Fitting a nanobody to a bacterial thioredoxin

How does a binder hold a small greasy patch surrounded by charge? This site on Companilactobacillus thioredoxin offers a tryptophan and a proline to pack against, but covering them also means accommodating nearby acidic and basic side chains, which are costly to take out of water without a partner.

The target sequence is: MNNMKTFEDYGVKDWHEVTKEGKHIMFWHADWCPDCKFIEPKLPELEQEYSDFNWISFNRDDNMEIAQELGIMGIPSFIIIENGKEIGRLVNKDRKTKEEVETFINSVVNK

The starting nanobody is: QVQLQESGGGLVQPGGSLRLSCAASGFTFSNDHMYWVRQAPEKGLEWVSVIDKITGDAYYADSVKGRFTVSRDNAKNTLYLQMNSLKPEDAAQYYCAKALGHQLFGPGAVRGQGTQVTVSS

Modelled complex:
């Protein structure tokens, strides 16, 4: 059961308002996506491990205009935003393990 | 050429059951997640169920959880949907589908001709 805050929980239409300050990780998914279901049970562990990031859940079907703007070409996908600026992305259609997500986040943080 | 052929639809009373089948050909069936989607009159396509190609785990839309069961028989290249406790709101054309890449409802997705499920009191 994923307790990650959704974009809709913020009550705004513009994702820039949510991400303009601080460090954020967007998690892009859909209800029909089995590859998303594969990583979802590991998200609480990742949130705890990277708790200095604000994790935001984006349902692709509910946010198609934003997905198009950001070029979300596959799910599950992760985008890292710092102070309103994208600093990394793991965007593709492939299933991802917890370890692959950790490697991605660490590669962005340690640059 | 990828082909999907649904069957098993029909008319049932509320509370009844139906079992849908989908015969697949033209691709390696076991290598794909397989989906059920449906379309009620004057509505868009709605995702119903998926069965994971790797684990065999099944996932369902909230509206059908506990009532529908998806399964697959890779030896027969056949996908099934057992529908129990049918409601009037389940009436729709049911399609089996395979996604192309990351899209289930996009132009790359493949669906069969569908099979009609009608639920009448």
């Amino acid at each position: 059961m994923n307790n990650m805050k959704t974009f809709e929980d913020y009550g705004v239409k513009d994702w820039h308002e949510v991400t303009k300050e601080g460090k954020h990780i967007m998690f892009w998914h859909a209800d029909w996506c089995p590859d998303c279901k594969f990583i979802e049970p590991k998200l609480p562990e990742l949130e705890q491990e990277y708790s200095d990031f604000n994790w935001i859940s984006f349902n692709r079907d509910d946010n198609m205009e934003i997905a198009q703007e950001l070029g979300i070409m596959g799910i599950p996908s992760f985008i890292i935003i710092e102070n309103g600026k994208e600093i990394g992305r793991l965007v593709n259609k492939d299933r991802k393990t917890k370890e692959e997500v950790e490697t991605f986040i660490n590669s962005v943080v340690n640059k | 050429q990828v082909q999907l052929q649904e069957s098993g639809g029909g008319l049932v009373q509320p509370g009844g059951s139906l079992r849908l089948s989908c015969a697949a050909s033209g691709f390696t069936f076991s290598n794909d997640h397989m989906y059920w989607v449906r379309q009620a009159p004057e509505k868009g396509l709605e995702w119903v169920s998926v069965i994971d190609k790797i684990t065999g785990d099944a996932y369902y839309a909230d509206s059908v959880k506990g009532r529908f069961t998806v399964s697959r028989d890779n030896a027969k290249n056949t996908l099934y949907l057992q529908m129990n406790s049918l409601k009037p709101e389940d009436a729709a054309q049911y399609y089996c589908a395979k996604a192309l890449g990351h899209q289930l409802f996009g132009p790359g997705a493949v669906r069969g001709q569908g099979t009609q499920v009608t639920v009448s009191s």

Numbering runs sequentially along each chain, with no antibody scheme. All structures and outcomes here are computed predictions, not measurements.

At the start, binder Y35, W47 and L104 lie against target W32, while binder H33, V50 and D52 surround target P34. H33 also hydrogen-bonds to target D35, and D52 forms a salt bridge with target R95. Each variant is built from, and compared with, the best design so far, called the baseline.

What happens when A99D+H102G adds an acid to CDR3 and removes a ring?

Result: The variant ranks better and becomes the baseline. H102 packed against target M73 and G74 and hydrogen-bonded to the M73 backbone; G102 instead bonds through its own backbone to target R60. D99 only grazes target K93, but binder L100 now meets target W32, suggesting that the loop settles differently.

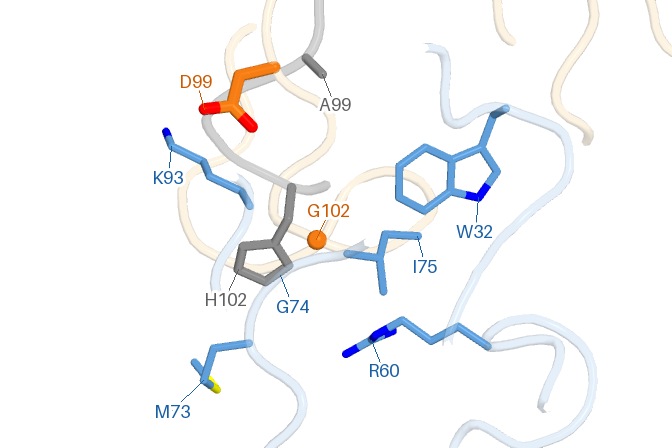
H102G and A99D near target W32, R60, M73 and K93, with old side chains gray, new ones orange and target residues blue. The close-ups each come from a single predicted structure, whose polar contacts are dashed; the description keeps to bonds found in a majority of the models.

How does Y35F+G102D fare, dropping a hydroxyl and adding a charge?

Result: It ranks worse. F35 still rests on target W32, and D102 keeps the backbone bond to target R60, so the contacts do not explain the decline.

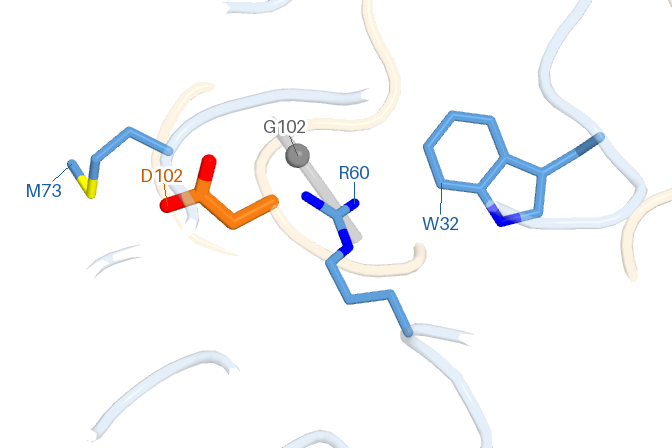
G102D beside target W32, R60 and M73.

What if that phenylalanine comes with a proline, in Y35F+Y59P?

Result: This comes out far behind, with no reliable placement on the target. The tyrosines lay against target W32 and K37, respectively. Proline removes an aromatic surface and may also distort the backbone.

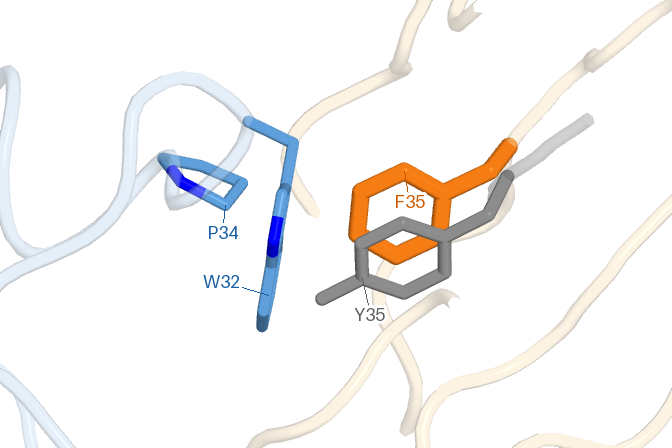
Y35F beside target W32 and P34.

How does the site respond to H33F+D52I+I54W+Y59E?

Result: The set is predicted to impair binding greatly, and the complex becomes uncertain. F33 and I52 cannot make the original polar bonds to target D35 and R95, a plausible cost. The other mutations replace side chains that leaned on target R95 and K37.

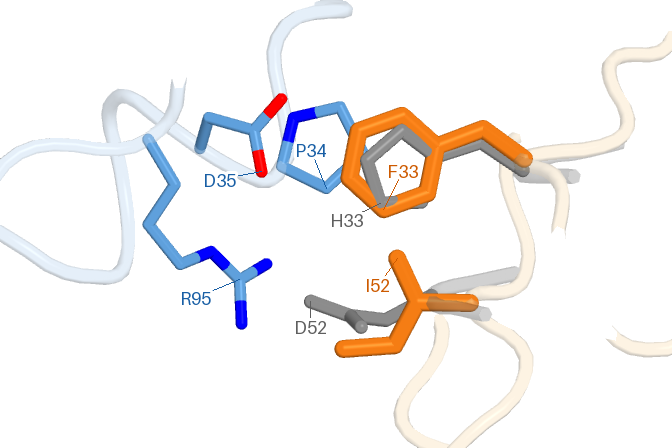
H33F and D52I laid onto the baseline pose near target P34, D35 and R95.

And H33Y+D52I+G102E+L104I, which spans all three loops?

Result: It ranks far worse, without a dependable binding geometry. Isoleucine again removes the acid paired with target R95, though changes facing target D35, R60 and W32 could also contribute.

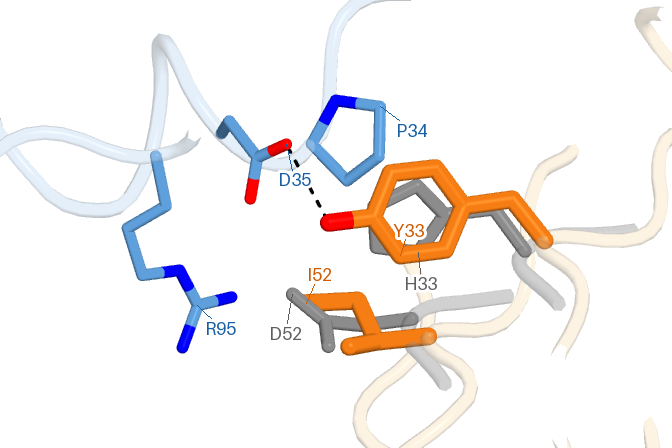
H33Y and D52I with target P34, D35 and R95.

What about V50Y+D52E+Q103Y+L104G, which keeps an acid at binder position 52?

Result: The variant falls far behind, and its contacts cannot be assigned. Tyrosine may crowd target P34 where valine fitted, and the longer glutamate may misalign with target R95. Binder Q103, which hydrogen-bonded to target R60, is replaced too.

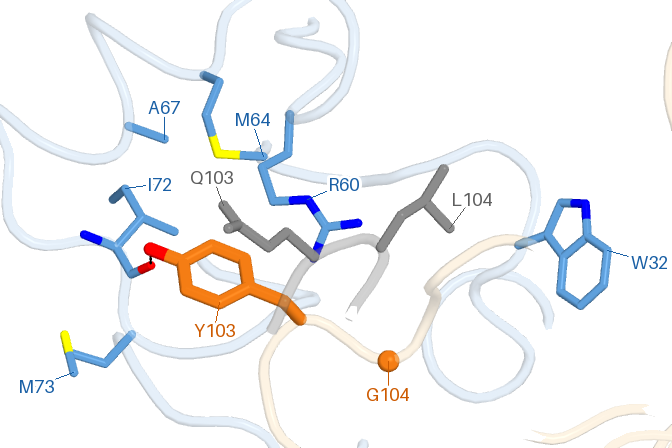
Q103Y and L104G among target W32, R60, M64 and M73.

What follows when Y35M+Y59Q exchanges rings for flexible chains?

Result: Predicted binding is much poorer, with no clear docking arrangement. Methionine and glutamine may not reproduce the particular fit of the tyrosines against target W32 and K37.

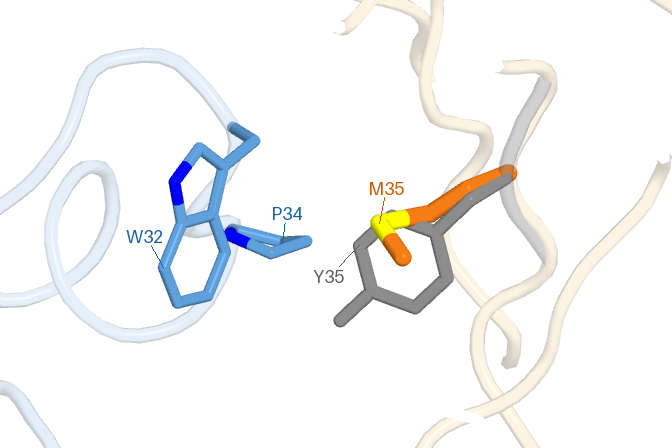
Y35M overlaid on the baseline pose beside target W32 and P34.

Where does H33F+D52T land?

Result: It lands far behind, its orientation unresolved. Both positions bordered target P34, and the replacements can supply neither histidine's hydrogen bond to target D35 nor the salt bridge to target R95. This suggests that at least one of those pairings matters.

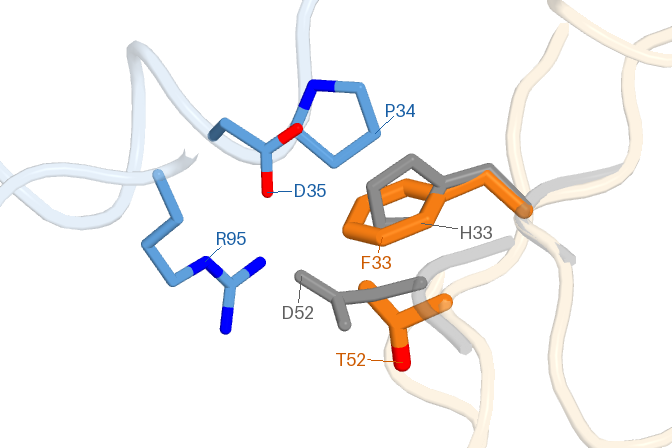
H33F and D52T laid onto the baseline pose by target P34, D35 and R95.

What does F29L+L100K+G102H+Q103H do, returning histidine to CDR3?

Result: It ranks about level, and the baseline stays. H102 regains its contacts with target M73, keeps the backbone bond to target R60 and adds packing on target K93. These gains may be offset because K100 leaves target W32 and H103 loses glutamine's hydrogen bond to R60. Binder position 29 makes no lasting contact either way.

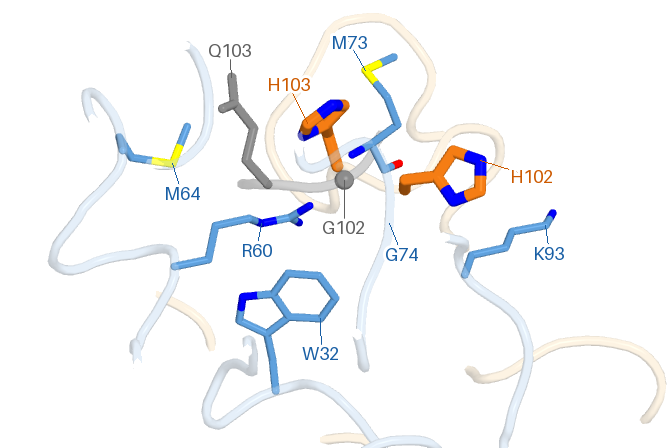
G102H and Q103H near target W32, R60, M73 and K93.

How do the polar replacements H33N+Y35K compare?

Result: They rank far worse and yield no trustworthy complex. Asparagine may not match histidine's combination of packing on target P34 and bonding to target D35, while lysine may bury a charge where tyrosine covered target W32.

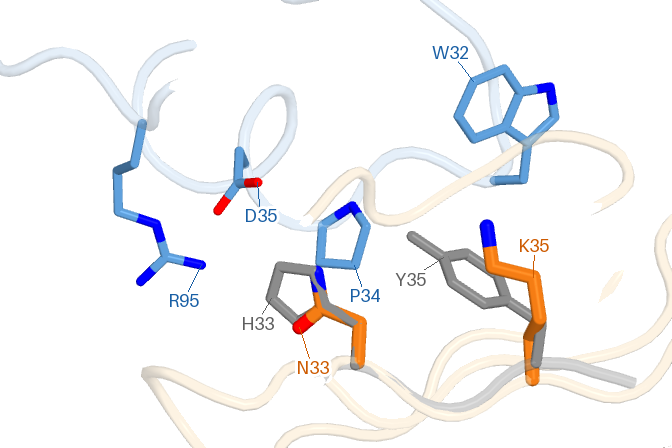
H33N and Y35K placed on the baseline pose beside target W32, P34 and D35.

What comes of enlarging two side chains with V50I+G102Q?

Result: The pair is predicted to impair binding greatly. I50 reaches target W32 as well as P34, and Q102 gains packing and hydrogen bonds around target I75 and K93. Meanwhile binder D52 slips off target P34 and binder L100 off target W32. The added bulk may disturb the existing fit; new contacts alone do not make a better design.

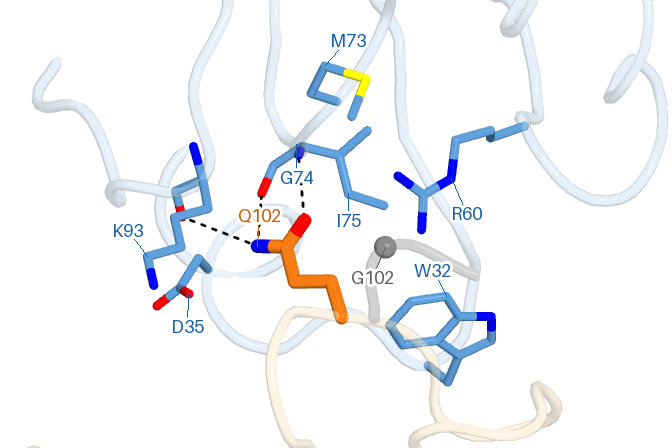
G102Q among target W32, R60, G74, I75 and K93.

Suppose the isoleucine is paired differently, in V50I+Y59M?

Result: This also comes out far behind, now without a credible placement. Valine lay against target P34 and tyrosine against target K37. Space at binder position 50 may be tight, but the methionine could equally be responsible.

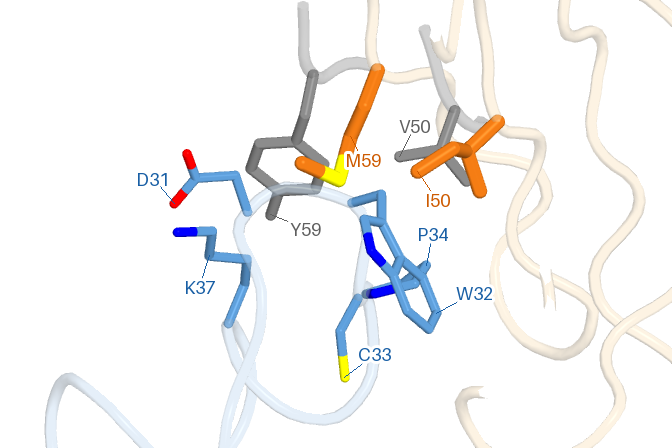
Y59M and V50I near target W32, P34 and K37.

What is the effect of N31D+L100Q+G101D+F105L, mostly at positions without a stable contact?

Result: It is predicted to improve binding and becomes the baseline. Q100 gives up target W32, but binder D99 now packs there. D101 lies against target M73, binder Q103 rests on target R60, and L105 brushes target D61. With binder D31 still clear of the target, a reseated CDR3 is a reasonable explanation.

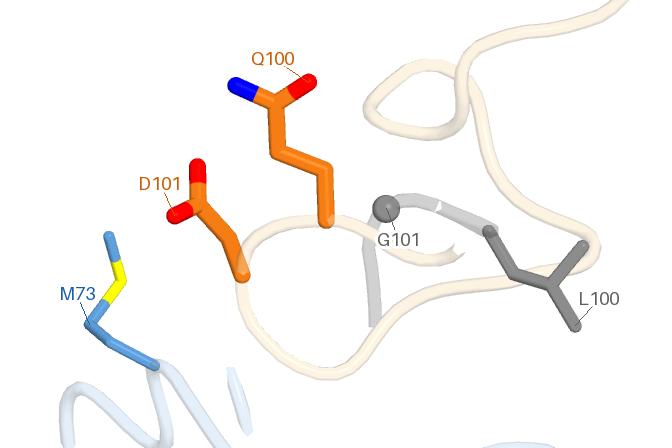
G101D and L100Q with target M73, the previous binder laid onto the new pose.

What if D101G+G102N shifts the loop's glycine back one place?

Result: The variant ranks far worse. N102 hydrogen-bonds to the backbone of target I72 and M73 in place of the bond to target R60, and G101 no longer packs on M73. Binder D99 and Q103 also lose their packing, suggesting a wider loop rearrangement.

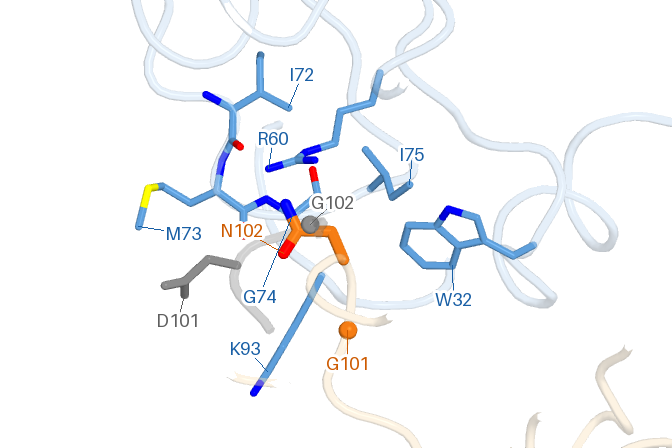
G102N and D101G near target W32, R60, I72 and M73.

How about D52N+Y59F, which nearly preserves both shapes?

Result: It falls far behind in the prediction, leaving the interface undefined. Asparagine lacks the charge that paired with target R95, and phenylalanine drops the hydroxyl from the ring beside target K37. Shape alone appears insufficient for at least one position.

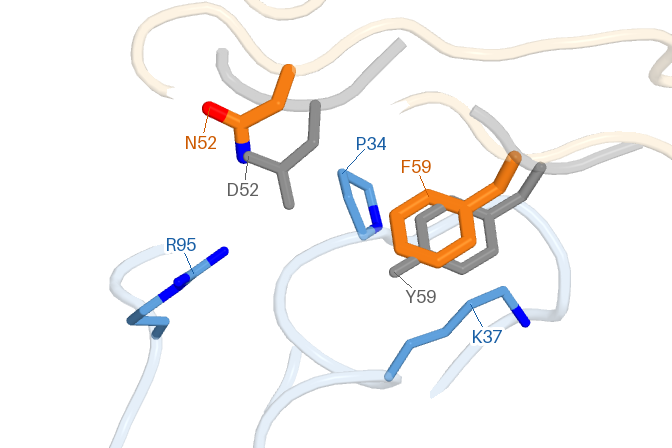
Y59F and D52N beside target P34, K37 and R95.

How does Y35F+V50Y suit the central patch?

Result: It ranks far worse, with no convincing arrangement of the partners. Both original side chains touched target P34, and Y35 also covered target W32. Crowding by Y50 is plausible, though the lost hydroxyl at binder position 35 may matter too.

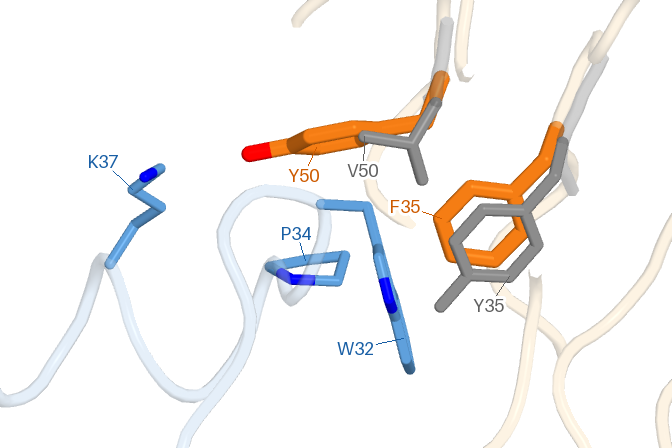
Y35F and V50Y near target W32, P34 and K37.

What happens when K53Y+D101A removes two charges?

Result: This comes out ahead and is carried forward as the baseline. A101 keeps the packing on target M73, and binder L105 now settles against target W32 and D61. A methyl group plausibly suits methionine better than a carboxylate does. Binder position 53 has no persistent contact before or after, although an indirect contribution remains possible.

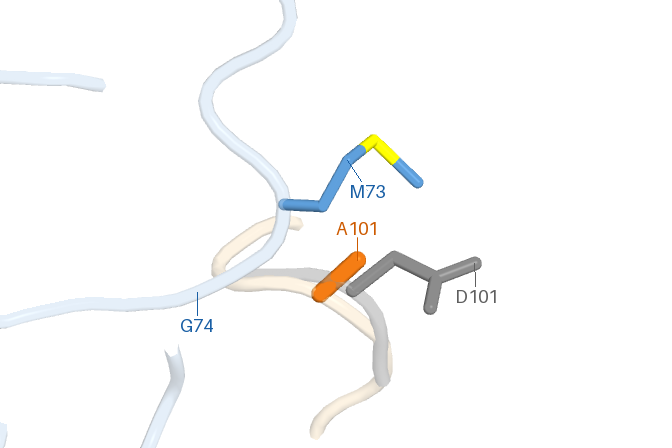
D101A beside target M73 and G74.

Where does Y53K+A101G+Q103D+L105F stand, restoring three starting residues and adding an acid?

Result: It ranks far worse. D103 forms a salt bridge with target R60, but G101 only skims target M73, F105 only skims target W32, and binder D99 loses its packing on W32. The ion pair apparently cannot compensate for the looser fit.

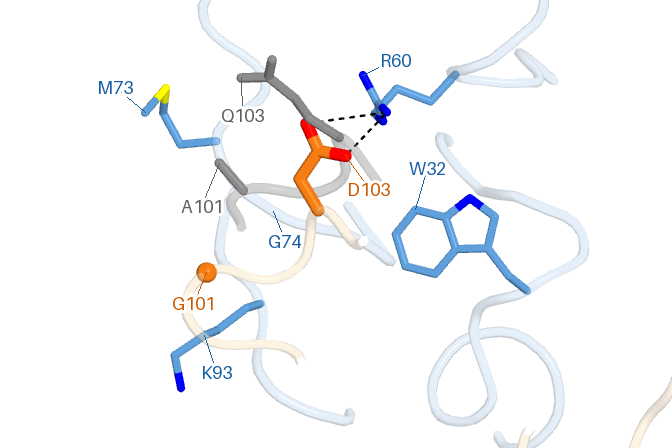
A101G and Q103D with target W32, R60 and M73.

And A101G+L105F on its own?

Result: This too is predicted to impair binding greatly. G101 makes only glancing contact with target M73 and G74, while F105 keeps target D61 but loses target W32. These two reversions are enough for a large decline, though their separate shares are unknown.

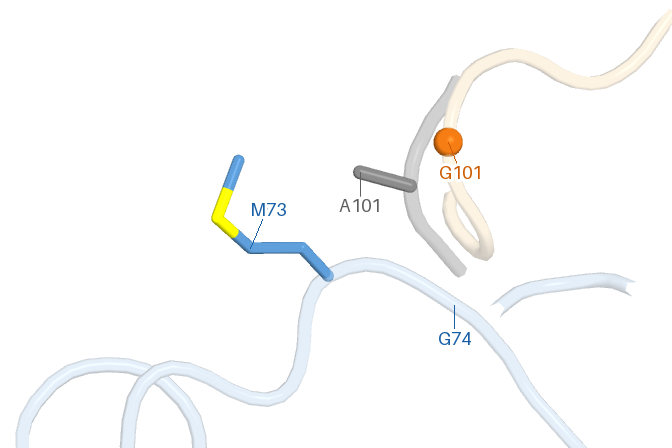
A101G beside target M73 and G74.

The best design overall carries N31D+K53Y+A99D+L100Q+G101A+H102G+F105L. It ranks far better than the start, and its interface is predicted with confidence.

Its sequence is: QVQLQESGGGLVQPGGSLRLSCAASGFTFSDDHMYWVRQAPEKGLEWVSVIDYITGDAYYADSVKGRFTVSRDNAKNTLYLQMNSLKPEDAAQYYCAKDQAGQLLGPGAVRGQGTQVTVSS

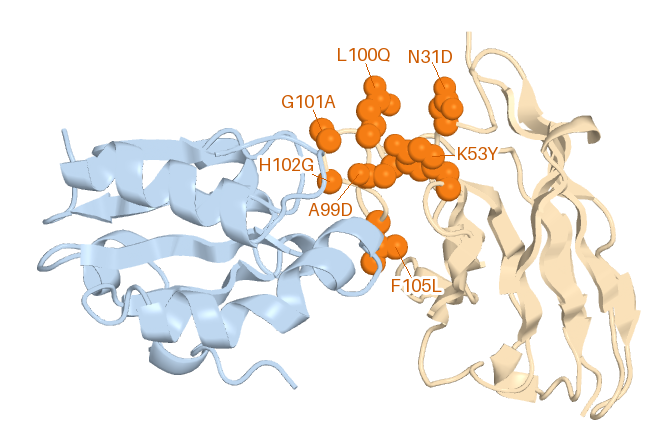
The whole final complex, with the target pale blue, the binder pale orange and side chains that differ from the start as orange spheres.

So what does this target want? The predictions favor keeping binder Y35, W47 and a compact V50 around target W32 and P34, with binder Y59 against target K37. They also favor matched polar partners: binder H33 for target D35, and a short acid at binder 52, alongside I54, for target R95. Every variant altering this group ranks lower, though mutations always come in combination, so no single requirement is isolated.

In CDR3, the predictions favor a small nonpolar alanine at 101 against target M73, glycine at 102 and glutamine at 103 beside target R60, and D99, L104 and L105 closing around target W32. Histidine at 102 is tolerated in one combination. The predictions argue against enlarging binder position 50, neutralizing position 52, or trading the loop's close packing for extra polar bonds.